# Side chains at the interface of a minibinder and a peptidoglycan-binding protein

The target is a peptidoglycan-binding domain-containing protein from Streptomyces.

Target sequence, possibly a single domain of the protein: MPGEGEEEAVTLSLGSSGPEVRELQRRLEAVWAYHGRINGRFDEEVQEAVARYQSWRYVQDDPEGVYGPTTRRLLEENTPEV

Starting minibinder: HHNYSKKKKRLLKEFEKVLKYAEKAYKQAKKEGKDKKLVEMLEIMIQGGKFKLNQWADLISEKKIEALIKKLKSVIKEVRNSN

All structures and binding outcomes here are computational estimates, and none has been measured.

## Around the target's H35, W56 and W32

The first variant carries K64R in the binder's third helix, and its predicted binding is level with that of the starting design, the current lead. Lysine only grazes target E29, whereas arginine forms a salt bridge with it and also rests against target H35, making a hydrogen bond. Meanwhile, binder M41 loses touch with target V31 and N78. The gains and losses may cancel, and the edit is not kept.

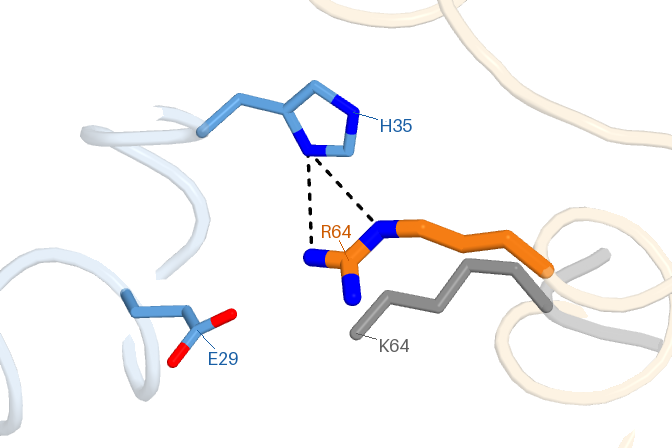
K64R beside target E29 and H35, with the old side chain in gray, the new one in orange and target residues in blue. Only one of the repeated predictions is pictured each time, with dashes for its possible hydrogen bonds; some don't hold up in repeat predictions, and the text doesn't count them.

Given F51E in the second helix, the variant is expected to bind less well than the current lead. Phenylalanine lies against target R52 and W56, while the glutamate variant cannot be placed reliably. An acid might seem a natural partner for arginine, but a ring can cover the flat faces of both arginine and tryptophan, which is probably worth more here.

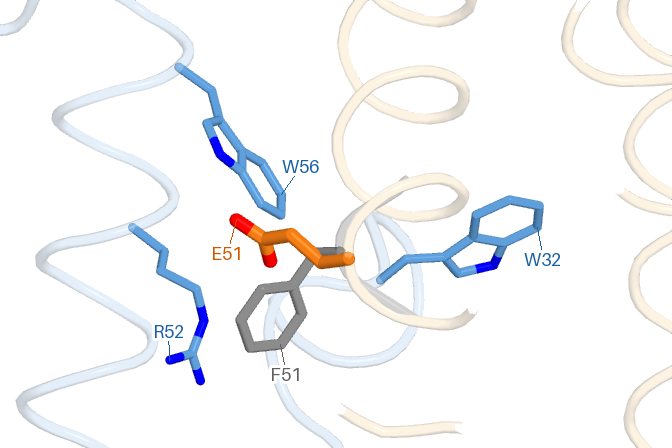
F51E laid onto the earlier design's pose, with target W32, R52 and W56.

Once K71L is made in the third helix, the modelled interaction weakens. Lysine rests against target W32, and the leucine variant has no dependable pose. Lysine can offer an aromatic ring both a long hydrocarbon stem and a positive charge, so the shorter, neutral leucine may be a poorer partner.

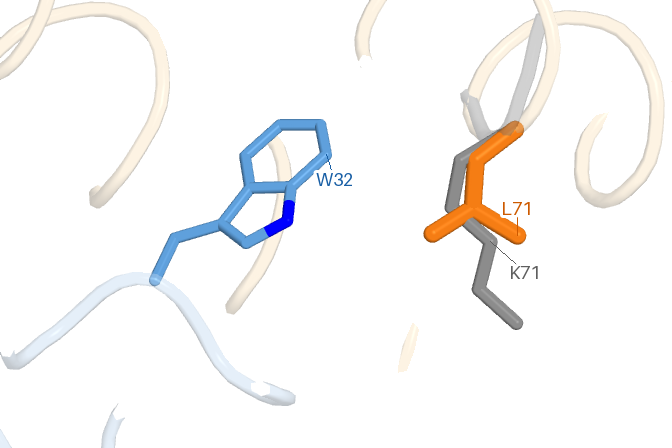
K71L superimposed on the earlier design's pose, with target W32.

With Q47A in the second helix, the predicted complex is about as tight as the current lead's. Alanine touches target W56 just as glutamine does, although binder M41 slips away from target V31. The amide appears to add little, but removing it brings no advantage, so Q47 stays.

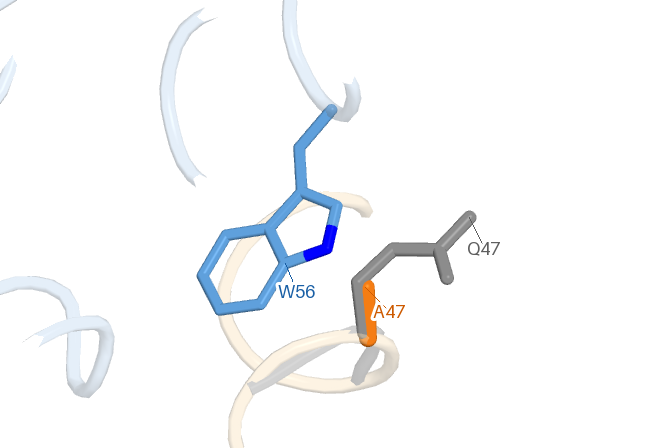
Q47A next to target W56.

For F15L in the first helix, the computed result is a loss of binding relative to the current lead. Phenylalanine meets target W32, and the leucine variant's placement is uncertain. Since both residues are hydrophobic, the reach or flat shape of the ring may be what counts.

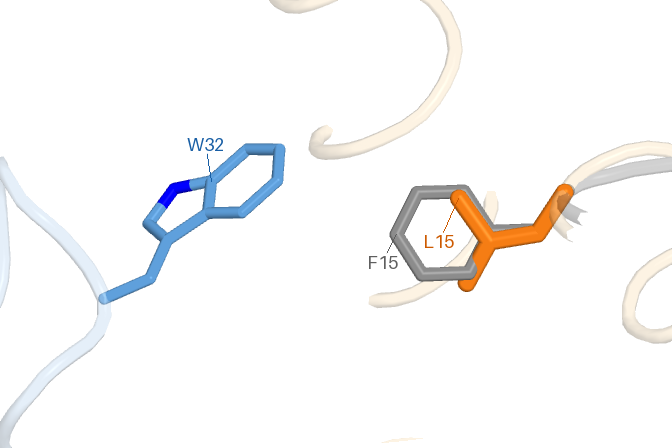
F15L overlaid on the earlier design's pose, with target W32.

Given I44M in the second helix, binding is expected to fall short of the current lead's. Isoleucine nestles among target V31, Y53, W56, R57 and N78, and no trustworthy arrangement emerges for methionine. A compact, branched side chain plausibly fills this site better than a long, flexible one.

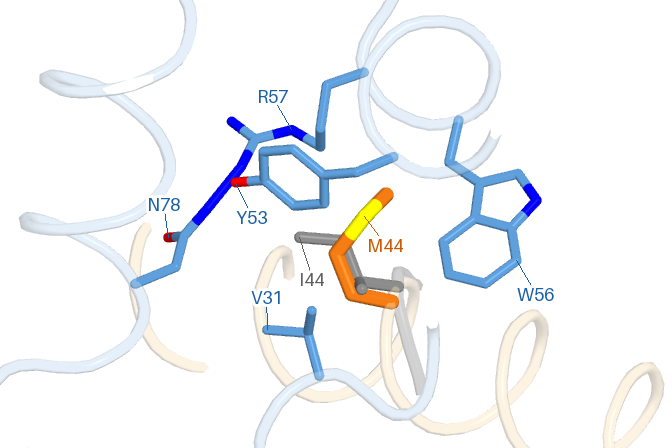
I44M among target V31, Y53, W56, R57 and N78.

Making F15V undermines the predicted interaction. As with leucine, the ring that meets target W32 is gone and the pose is unresolved. Together the two variants suggest that a smaller aliphatic group cannot stand in for this phenylalanine. The starting design remains the current lead.

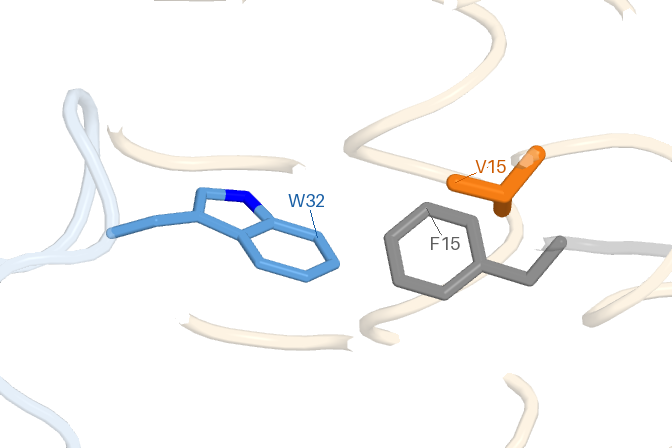
F15V near target W32.

The binder bearing W56Y in its second helix is predicted to form a tighter complex than the current lead. This is the binder's own W56, distinct from the target residue of the same number. The tryptophan spreads across target A33, Y34, H35 and R52, while tyrosine keeps only H35, and binder M41 loses target V31. A gain despite lost contacts suggests that the larger ring fits awkwardly. This variant becomes the current lead.

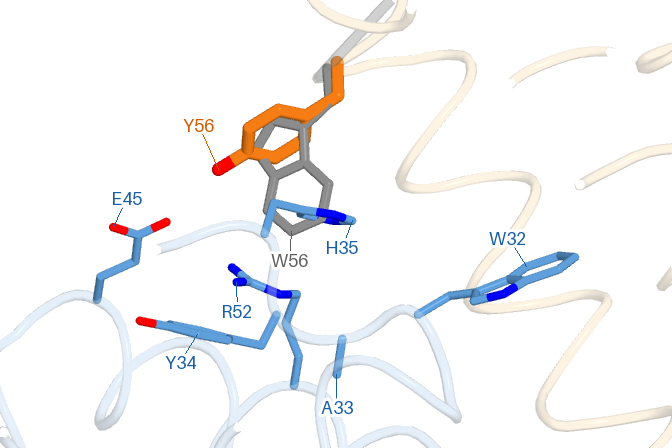
Binder edit W56Y with target W32, A33, Y34, H35, E45 and R52.

## Along the binder's second helix and the adjoining loop

For G48E, the predicted result is a large loss of binding against the current lead. Glycine sits in the second helix, just brushing target V31, W32 and W56, and the glutamate variant finds no reliable pose. Sparse contacts need not mean spare room: having no side chain may be what lets the helix approach so closely.

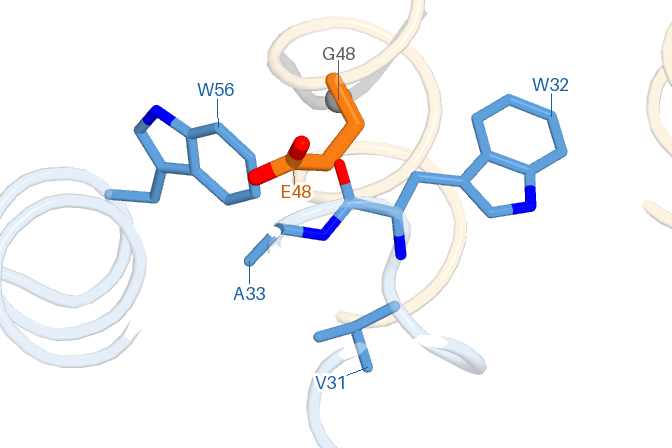
G48E laid onto the earlier design's pose, with target V31, W32, A33 and W56.

Given K52H, one turn along the helix, the variant is expected to equal the current lead in binding. Like lysine, histidine lies against target W32 and H35 and hydrogen-bonds to H35, which may explain the tie. Binder F15 loses its contact with target W32, and the edit is not carried forward.

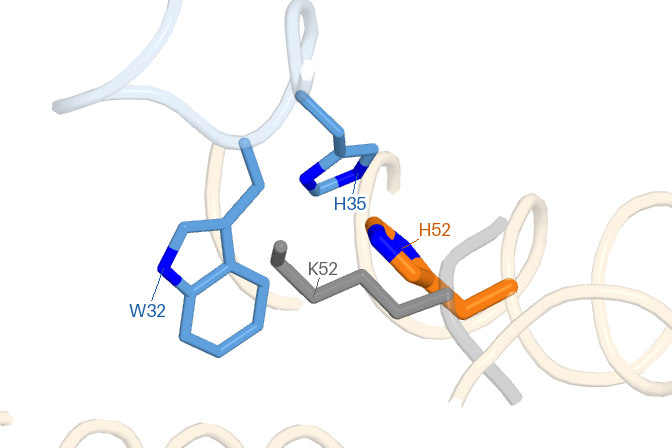
K52H beside target W32 and H35.

Once E40K is made, early in the same helix, the modelled interaction is severely weakened. Glutamate forms a salt bridge with target R57, and the lysine variant cannot be positioned with confidence. Reversing the charge probably turns an attraction into a repulsion.

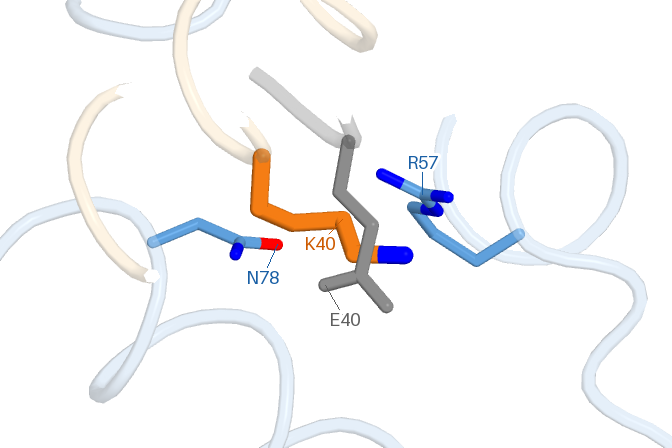
E40K with target R57 and N78.

With I60L, in the loop after the second helix, the complex is predicted to be tighter than the current lead's. Neither side chain touches the target consistently, and binder F15 loses target W32, so the contacts do not explain the gain. An effect on the binder's own shape is possible. The current lead now carries W56Y + I60L.

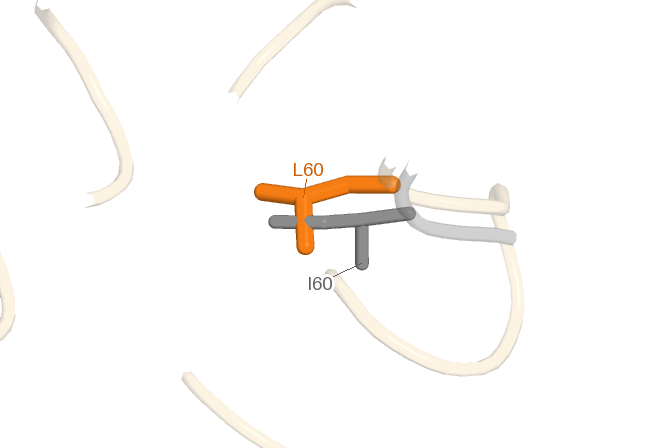
I60L, with no target residue near enough to be drawn.

For G48I, computed binding drops far below that of the current lead. A bulky hydrophobic group replaces the glycine facing target V31, W32 and W56, and the pose is again uncertain. Because charged and nonpolar replacements both fare so badly, lack of space is the likeliest cause.

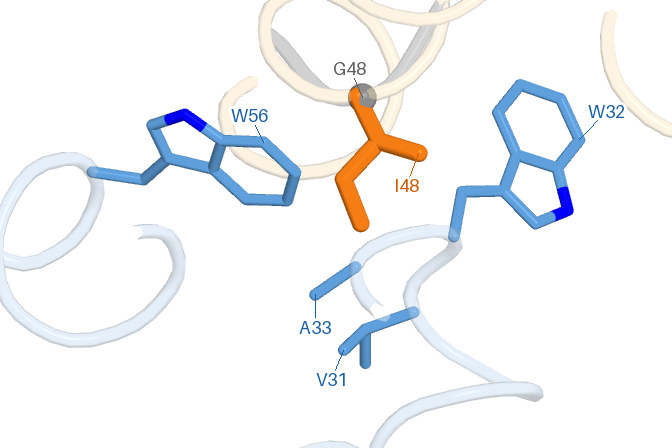
G48I superimposed on the earlier design's pose, with target V31, W32, A33 and W56.

Given Q47M, binding is expected to match the current lead's. Methionine keeps the contact with target W56, as alanine does. The position appears tolerant of both size and polarity, and glutamine is again retained.

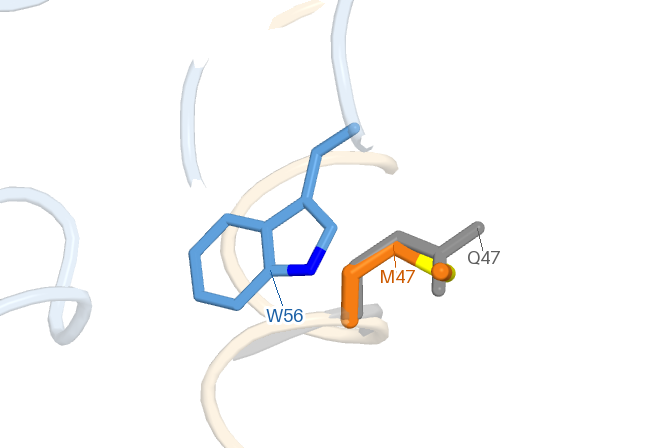
Q47M next to target W56.

Making M45W in the second helix greatly weakens the predicted interaction. Methionine contacts target V31 and W32, but tryptophan keeps only W32. Binder E40 also ceases to lie near the like-charged target E77, yet any relief is evidently too little. The broad, rigid ring probably cannot settle where the slender methionine does.

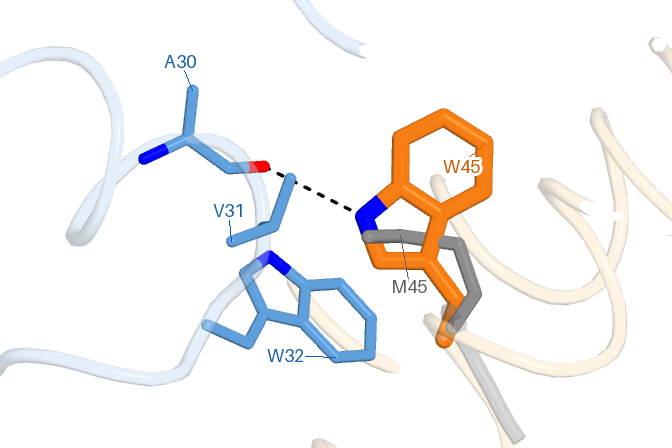
M45W with target A30, V31 and W32.

## The patch facing the target's H35 and R52

The binder bearing F51G is predicted to form a far looser complex than the current lead. Here phenylalanine covers target H35, R52 and W56, while glycine makes no lasting contact. Elsewhere, binder F15 and I44 pick up target W32 and W56 respectively, binder M45 loses target V31, and binder E40 parts from target E77. The missing ring probably dominates, and glycine may also destabilize the helix.

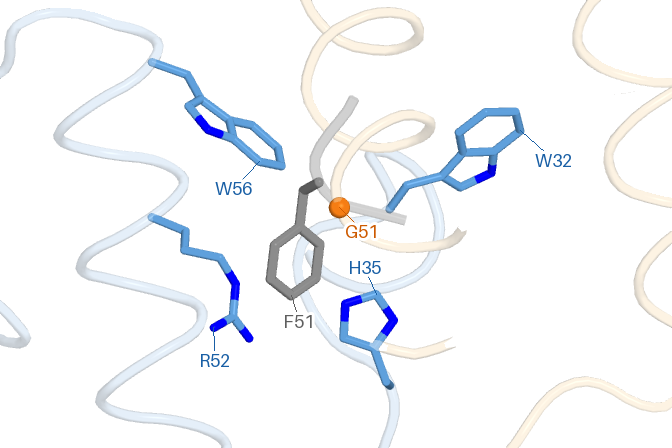
F51G with target W32, H35, R52 and W56.

For F51Q, the computed result is a loss of binding relative to the current lead. Glutamine hydrogen-bonds to target H35 and still touches R52, but gives up target W56. Binder F15 regains target W32, and binder M41 replaces M45 against target V31. The milder loss than with glycine suggests that a polar side chain recovers part of what the ring provides.

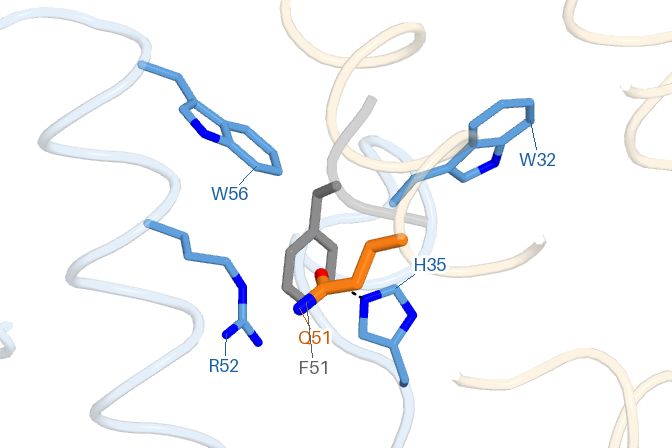
F51Q with target W32, H35, R52 and W56.

Given Y56I, the variant is expected to surpass the current lead in binding by a wide margin. Isoleucine rests on target H35 as tyrosine does, binder F15 regains target W32, and binder K52 loses its hydrogen bond to target H35. These shifts alone hardly account for so large a gain. The trend from tryptophan through tyrosine to isoleucine suggests that a compact nonpolar group lets the helix seat better. The edit is kept.

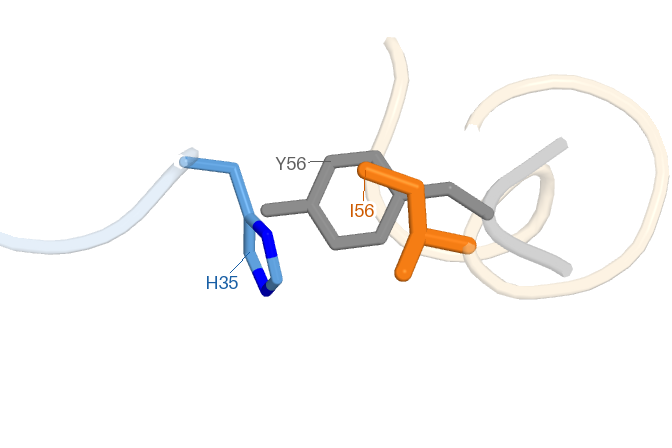
Y56I beside target H35.

## What this target wants from a binder

The best design overall differs from the start by W56I + I60L. Its predicted binding is far better, and its interface is modelled with confidence.

Its sequence: HHNYSKKKKRLLKEFEKVLKYAEKAYKQAKKEGKDKKLVEMLEIMIQGGKFKLNQIADLLSEKKIEALIKKLKSVIKEVRNSN

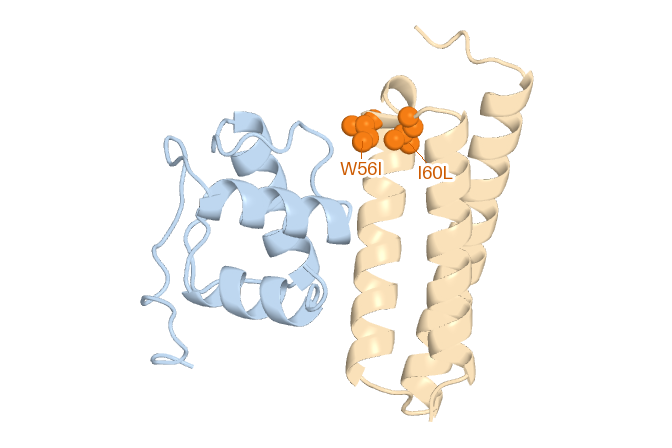
The whole final complex, with the target in pale blue, the binder in pale orange and the side chains changed by W56I + I60L as orange spheres.

The predictions favor a binder that surrounds target W32, here with F15, M45, K52, L68 and K71. Within that group they prefer an aromatic ring at 15, a slender hydrophobic chain at 45 and lysine over leucine at 71. Along the binder's second helix, they favor an acid at 40 to pair with target R57, a branched isoleucine at 44 against target V31, R57 and N78, glycine at 48, and phenylalanine at 51 across target R52 and W56. Isoleucine is the best residue tried at binder position 56, facing target H35, and leucine is preferred at 60 without any steady contact. Binder positions 47, 52 and 64 tolerate the replacements tried.

The changes to avoid, according to the predictions, are reversing the binder's charge at 40, adding bulk at 45 or 48, removing the rings at 15 or 51, and returning to a large aromatic at 56. Across these variants, a snug fit appears to matter more than additional contacts.